Minibinder design against a Streptosporangiaceae anti-sigma factor antagonist

The site on this anti-sigma factor antagonist from Streptosporangiaceae poses a problem of mixed chemistry. Its largely helical surface sets leucine, isoleucine and valine beside hydroxyl groups, arginines and acids, so a binder has to cover nonpolar side chains without stranding polar ones away from water. All structures and binding outcomes described here are computed predictions, not measurements.

Target sequence: MTAPVILGLRPHPAEGDVEVLTAAGELDHSNAERLRGDFLRLLETHAPRALVLDLSGLTFCDSSGVRVLLAMRTRVQEAGGVLALAGLNRRLVRIFETTGLMHAFLVHETADEAARAVRSSSRHPGP

Starting binder, 64 residues: PDEEIAKAMYALRKSGKEELFEEALEDFDELIYSFDNLSPEEYEKVKERYLKKLKELLEKAEKQ

Predicted complex (target, then binder):
Amino acid sequence: MTAPVILGLRPHPAEGDVEVLTAAGELDHSNAERLRGDFLRLLETHAPRALVLDLSGLTFCDSSGVRVLLAMRTRVQEAGGVLALAGLNRRLVRIFETTGLMHAFLVHETADEAARAVRSSSRHPGP
Amino acid sequence: PDEEIAKAMYALRKSGKEELFEEALEDFDELIYSFDNLSPEEYEKVKERYLKKLKELLEKAEKQ
Repeated sequence: MTAPVILGLRPHPAEGDVEVLTAAGELDHSNAERLRGDFLRLLETHAPRALVLDLSGLTFCDSSGVRVLLAMRTRVQEAGGVLALAGLNRRLVRIFETTGLMHAFLVHETADEAARAVRSSSRHPGP
Repeated sequence: PDEEIAKAMYALRKSGKEELFEEALEDFDELIYSFDNLSPEEYEKVKERYLKKLKELLEKAEKQ
């Protein structure tokens, strides 16, 4: 019984070029590479300057998931963009705090707050 | 809360020793399981064991 993680792309109308991706379900070994592949294809064809990953639907994340989230952050930074996370539930906040991962990401309470933050603070290396 | 774990994880990431950092992440799964399935008291014991493992990995990273 595997709960798929689903990546949904949703433009944020109020903040122009900010892209919001939603991740819902359980992110684990069974689906982590698929999520990474979907994300990499997004970057190769879209190259967003400001990206929010809305994790409010994410109910589980293991070491495979953490590695994917870190890889996503690195790839966005290499492309000259900014990645923020939003919507961590209480369980994930505690896990991220325990492991120090809270300091590896820009984290906001809601996707809207994250979108405003990354748009105002983003750096634009050019197309 | 667990600043020692956070410091050790940060140092291991900065070391550049990818295989050791990946080993730390795989031990991380025990912590996740314990958070969901054990009493708070047992969870604290698992956290202390994990910290000890991270310190060992960091020592390995320093020797490489």

Each design is made from the current lead, initially the starting binder, and its edits carry forward only if it takes the lead. Residues mentioned with numbers of 60 and above belong to the target, and all others to the binder.

1. L31I changes a helix 2 leucine that only grazes target T98 and T99. The predicted effect on binding, judged against the starting binder, is an improvement, and the edit is kept. I31 has no lasting contact, but L25 now meets V66, and F28 trades D62 and S63 for T98. The benefit is probably indirect, through adjusted packing.

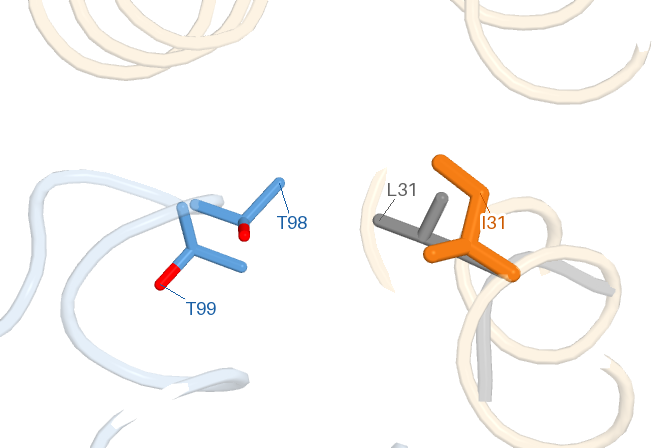
L31I near target T98 and T99, with the old side chain gray, the new one orange and target residues blue. Only one of the repeated predictions is pictured each time, with dashes for its possible hydrogen bonds; the description keeps to bonds found in a majority of the models.

2. K14Q+E19D+Y33D alters two residues without stable contacts, plus Y33, which lies against target F60 and hydrogen-bonds to D62. The variant is predicted to bind the target worse. D33 forms a salt bridge with R91, while I32 and F35 lose their contacts with that arginine. Those losses may outweigh the bridge, though the other two edits could also be responsible.

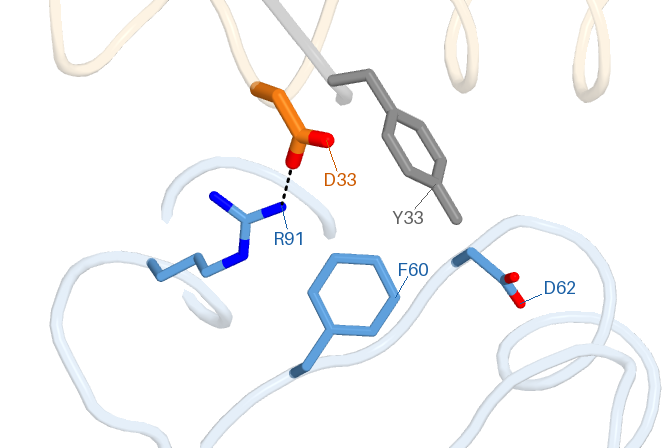
Y33D with target F60, D62 and R91.

3. D27G+N37E replaces two helix 2 residues that do not engage the target. Modelled binding trails that of the current lead. Neither new residue makes contact, yet L25 loses V66 and F28 loses T98. The contacts offer no clear cause, although glycine may loosen the helix.

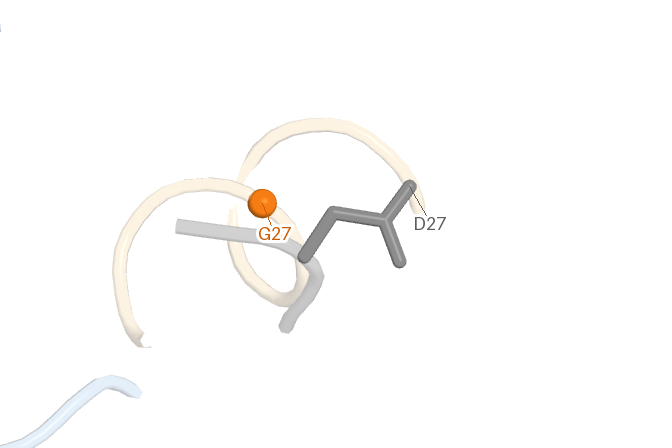
D27G, with no target residue near enough to draw.

4. In E22L+F28L, the original glutamate brushes target R67 and the phenylalanine rests on T98 and T99. Once these edits are made, the binder is expected to grip more loosely than the current lead does. L22 gains packing and a backbone hydrogen bond with R67, but L28 keeps only T99, and I32 loses contacts with D62 and R91. Poorer seating of helix 2 may be the cause.

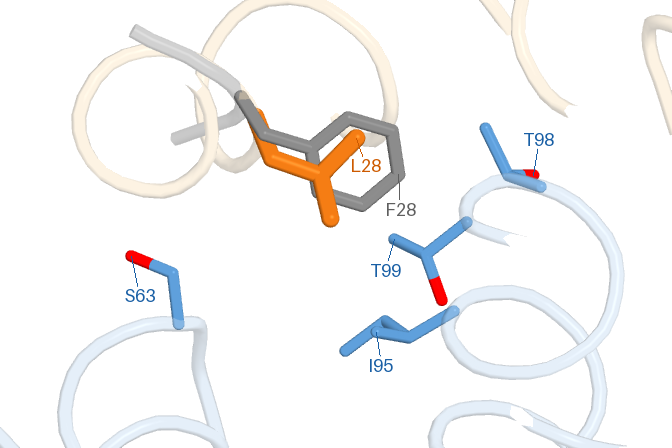
F28L with target S63, I95, T98 and T99.

5. E26S+D29H changes a glutamate at the fringe of target S63 and R67, and an aspartate that sits near D62 and hydrogen-bonds to the side chain and backbone of S63. The computed effect on binding is a large reduction. No reliable bound arrangement emerges. Losing the D29 hydrogen bonds is a plausible reason, but that edit is not tested alone.

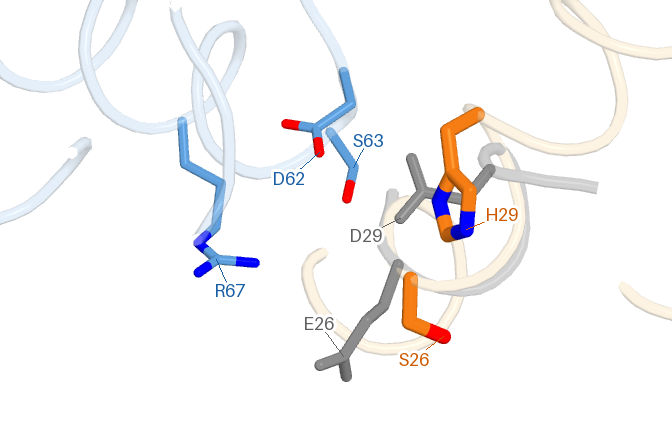
D29H+E26S laid onto the earlier design's pose, with target D62, S63 and R67.

6. Y10F+F35E replaces a tyrosine with no settled contact and a phenylalanine lying against target R91, R94 and I95. This variant is predicted to bind better and becomes the current lead. E35 forms salt bridges with both arginines, F10 skims G100, and A6 gains packing with T98. Charge pairing is a likely contributor, although the edits are not separated.

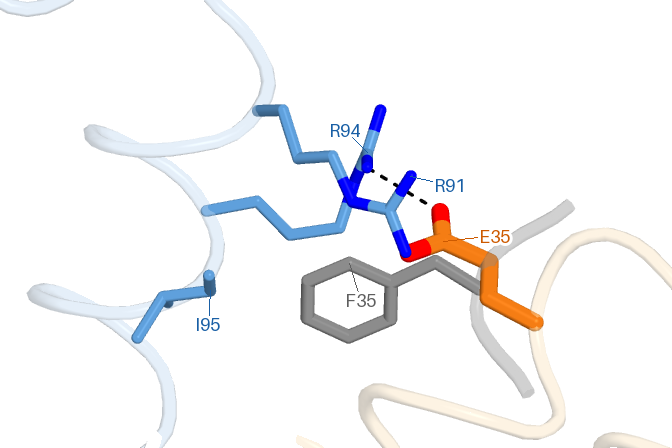
F35E with target R91, R94 and I95.

7. I5M+M9F+F28M+E35D edits three residues that together cover target T98 and T99, along with the glutamate bridging R91 and R94. Predicted binding falls behind that of the current lead. The binder shifts: M5 meets T99, F9 reaches L70 and L101, and M28 touches V66, T99 and L101. D35 holds neither arginine, perhaps because it is shorter, and the new packing apparently does not compensate.

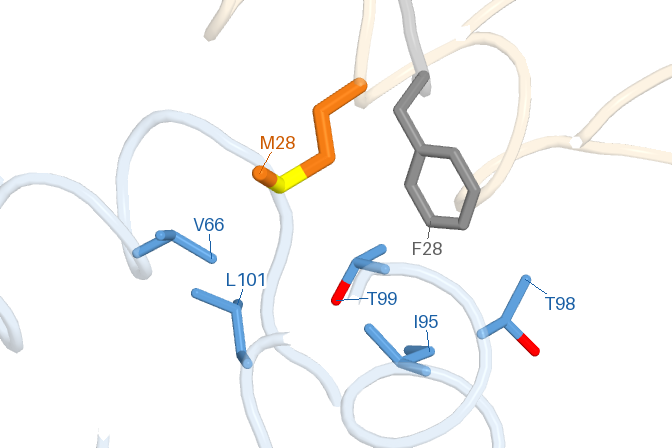
F28M with target V66, I95, T98, T99 and L101.

8. A6S+R13F+E22N+F28V spans two helices. Beforehand, A6 touches target T98, R13 touches L101 near the like-charged R73, E22 meets R67, and F28 covers T98 and T99. With these edits the binder is expected to grip more tightly, and all four are kept. F13 lies against L70, R73, L101 and A104, V28 meets I95 and T99, and F10 gains a backbone hydrogen bond with T99. S6 retains a backbone bond with T98, and N22 stays on R67. Exchanging a repelled charge for a ring on nonpolar surface plausibly supplies part of the gain.

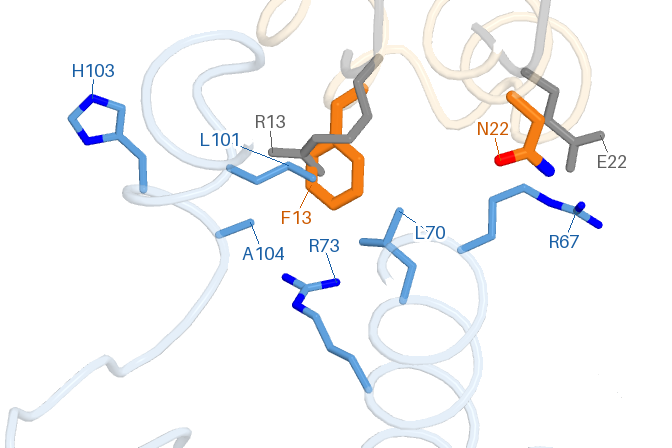
R13F+E22N with target R67, L70, R73, L101 and A104.

9. F21E+I32Y+E35N changes F21 on target L70 and L101, I32 on R94 and I95, and E35, now paired with R94. The predicted effect on binding, judged against the current lead, is a steep reduction. The binder cannot be placed with confidence. A charge facing leucines, crowding at position 32 and a lost salt bridge are all possible causes.

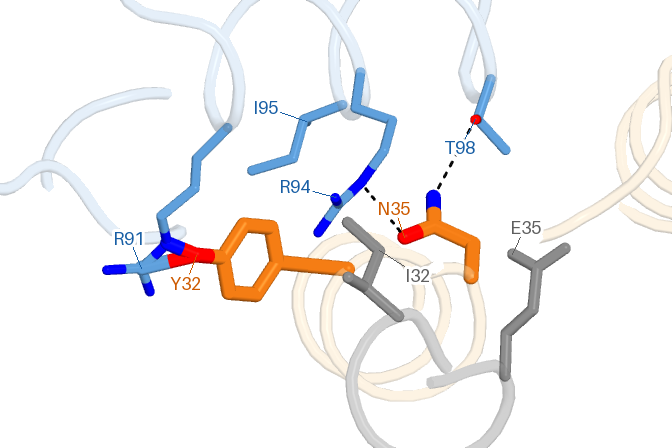
I32Y+E35N with target R91, R94, I95 and T98.

10. F13L+E35P+D36S replaces the ring on target L70, R73, L101 and A104, and both acids paired with R94. The variant is predicted to bind far worse. L13 scarcely reaches the patch, P35 and S36 make no stable contact, and the backbone bonds to T98 and T99 disappear. Two anchoring regions seem to weaken together, and proline may also distort helix 2.

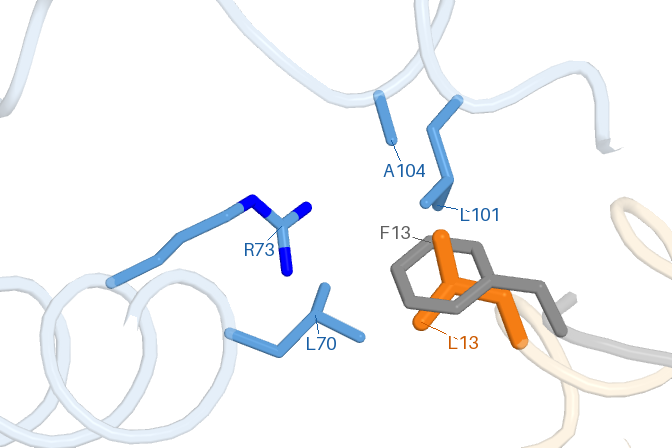
F13L with target L70, R73, L101 and A104.

11. M9F+F10M+F13M+V28E alters M9 on target T99, F10 along T99, G100, H103 and A104, F13 on the L70 and L101 patch, and V28 on I95 and T99. Computed binding trails that of the current lead by a wide margin. There is no trustworthy pose to inspect. Burying a carboxylate at position 28 could be costly, as could losing the rings at 10 and 13.

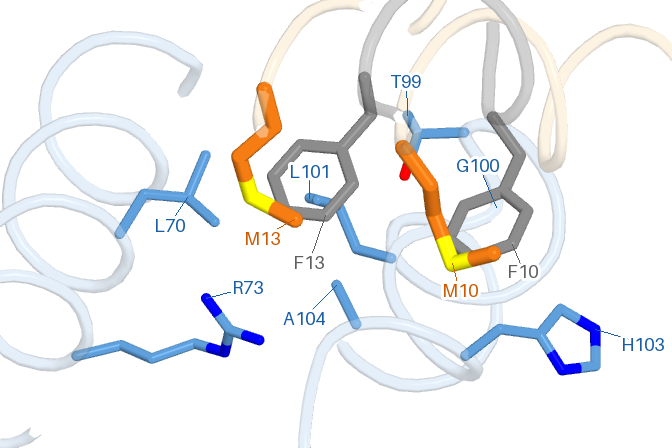
F13M+F10M with target L70, R73, T99, G100, L101, H103 and A104.

12. In S6P+N22E+D36T, the serine shares a backbone hydrogen bond with target T98, the asparagine touches R67, and the aspartate pairs with R94. Once edited, the binder is expected to hold the target more loosely. P6 touches T98 without the hydrogen bond, E22 gains a salt bridge with R67, and T36 hardly reaches R94. The new bridge probably fails to offset the lost polar contacts and any helix strain from proline.

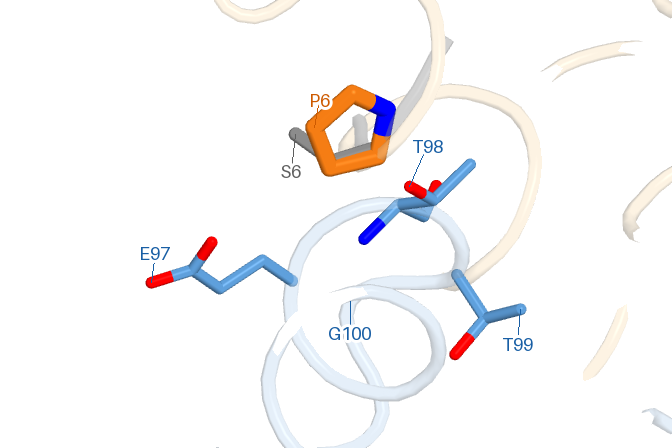
S6P with target E97, T98, T99 and G100.

13. I32V+Y33D+L54V changes I32, which rests on target R94 and I95, and two residues currently without steady contacts, Y33 and helix 3's L54. The modelled effect on binding is an improvement, making this the current lead. V32 keeps both partners, D33 pairs with R91, and V28 gains T98, although S6 loses its backbone bond. Y33D also appears in design 2, where the tyrosine has contacts to lose, so its value may depend on the surroundings and accompanying edits.

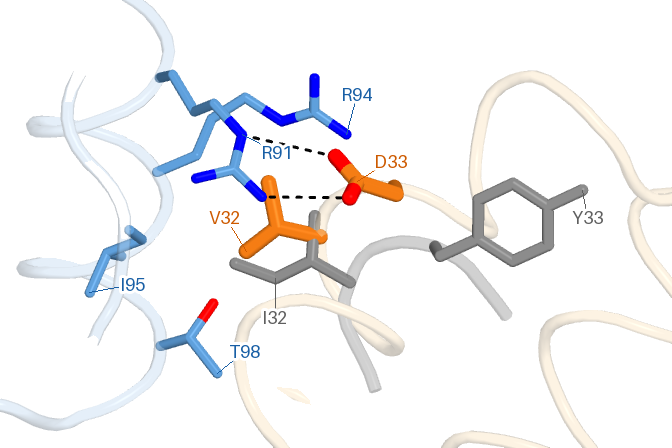
I32V+Y33D with target R91, R94, I95 and T98.

14. S6D+E35L+Y50R replaces a serine skimming target E97 through G100, the glutamate paired with R94, and a helix 3 tyrosine grazing T98. The variant is predicted to bind much worse. In a shifted pose, D6 hydrogen-bonds to the backbone of L101 and H103, L35 lies on R94 and I95, and R50 bonds to the T98 backbone. These gains seem a poor exchange for the salt bridge and for the hold of M9 and F10 on T99.

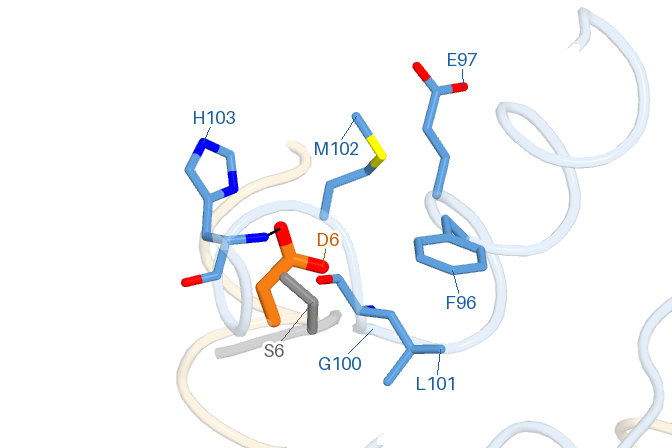
S6D with the old binder laid onto the new pose, near target G100, L101, M102 and H103.

15. F13Q+E26R+D33N edits F13 on target L70, L101 and A104, E26 at the edge of S63, and D33, paired with R91. Predicted binding falls far short of the current lead's. Q13 loses the patch, R26 still only brushes S63, N33 makes a hydrogen bond in place of the salt bridge, and F10 loses T99, G100 and H103. As in design 10, the ring at 13 may be helping to seat F10.

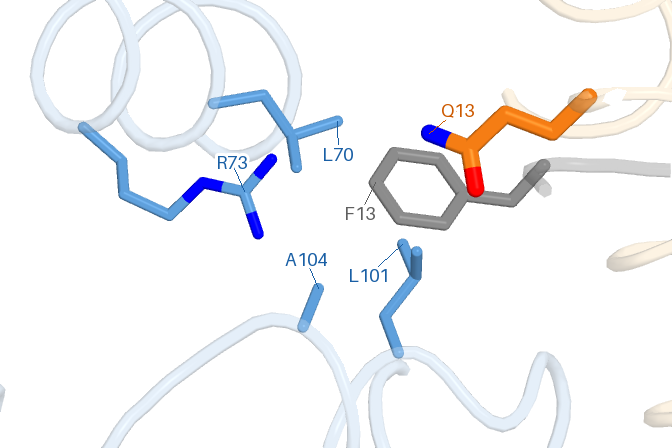
F13Q with target L70, R73, L101 and A104.

16. S6L+L25W+D29K changes the lightly engaged S6 near target T98, L25 on S63, V66 and R67, and D29, which bonds to S63 and now pairs with R91. With these edits the binder is expected to grip far more loosely. The pose moves, with L6 taking over contacts held by F10 and W25 meeting S63, V66 and I95. K29 lacks the S63 bonds and sits near the positive R91. Charge reversal and added bulk may both displace the binder.

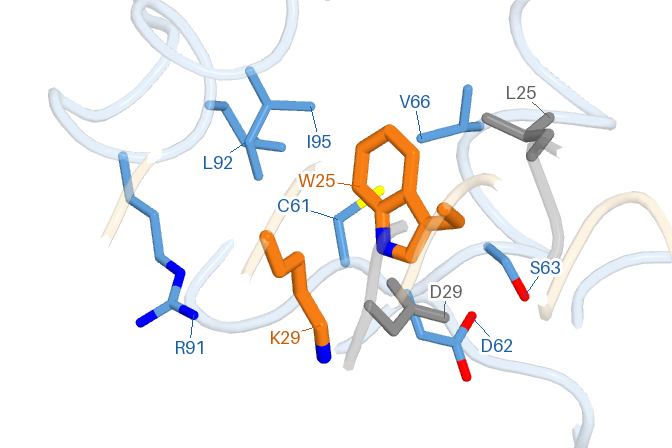
L25W+D29K with target D62, S63, V66, R91 and I95.

17. F10Y adds a hydroxyl to a residue that lies against target G100, H103 and A104 and shares a backbone hydrogen bond with T99. The predicted effect on binding is about neutral, and the current lead stays. Y10 makes the same contacts, suggesting that the hydroxyl matters little here.

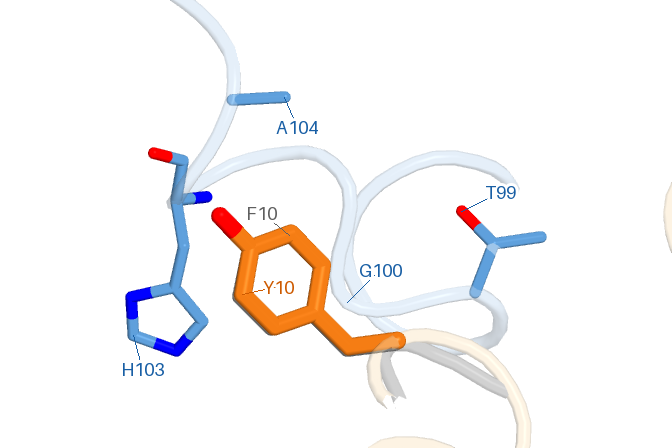
F10Y with target T99, G100, H103 and A104.

The best design overall is design 13, which carries A6S+Y10F+R13F+E22N+F28V+L31I+I32V+Y33D+F35E+L54V. It is predicted to bind far better than the start, with a confidently modelled interface.

Final sequence: PDEEISKAMFALFKSGKEELFNEALEDVDEIVDSEDNLSPEEYEKVKERYLKKVKELLEKAEKQ

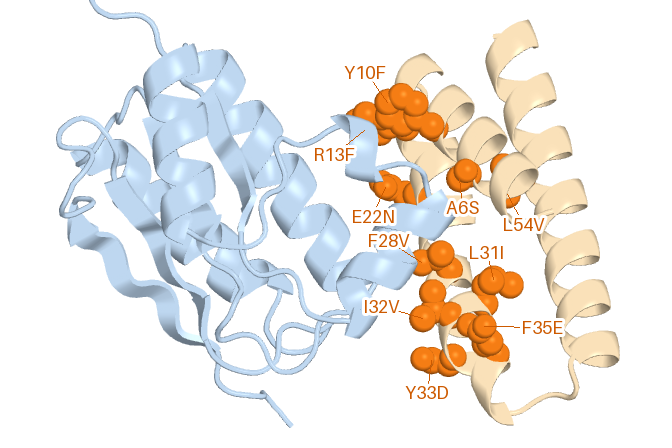
The final complex, with the target pale blue, the binder pale orange and side chains that differ from the start as orange spheres.

On binder helix 1, the predictions favor phenylalanine at 13 against target L70, L101 and A104, and either phenylalanine or tyrosine at 10 beside G100, H103 and A104, with M9 on T99. On helix 2 they favor nonpolar F21 and L25 against L101 and V66 respectively, and compact valines at 28 and 32 around I95. Acids complete the interface: D29 hydrogen-bonds to S63 and joins D33 in pairing with R91, while E35 reaches R94.

Designs fare worse in the predictions when they put acids at the nonpolar positions 21 or 28, give up the ring at 13, replace D29 or E35, or introduce proline or glycine into the helices. New contacts that come with a shifted pose also bring no predicted gain. Most of these preferences rest on grouped edits, so they are firmer as a pattern than as rules for single residues.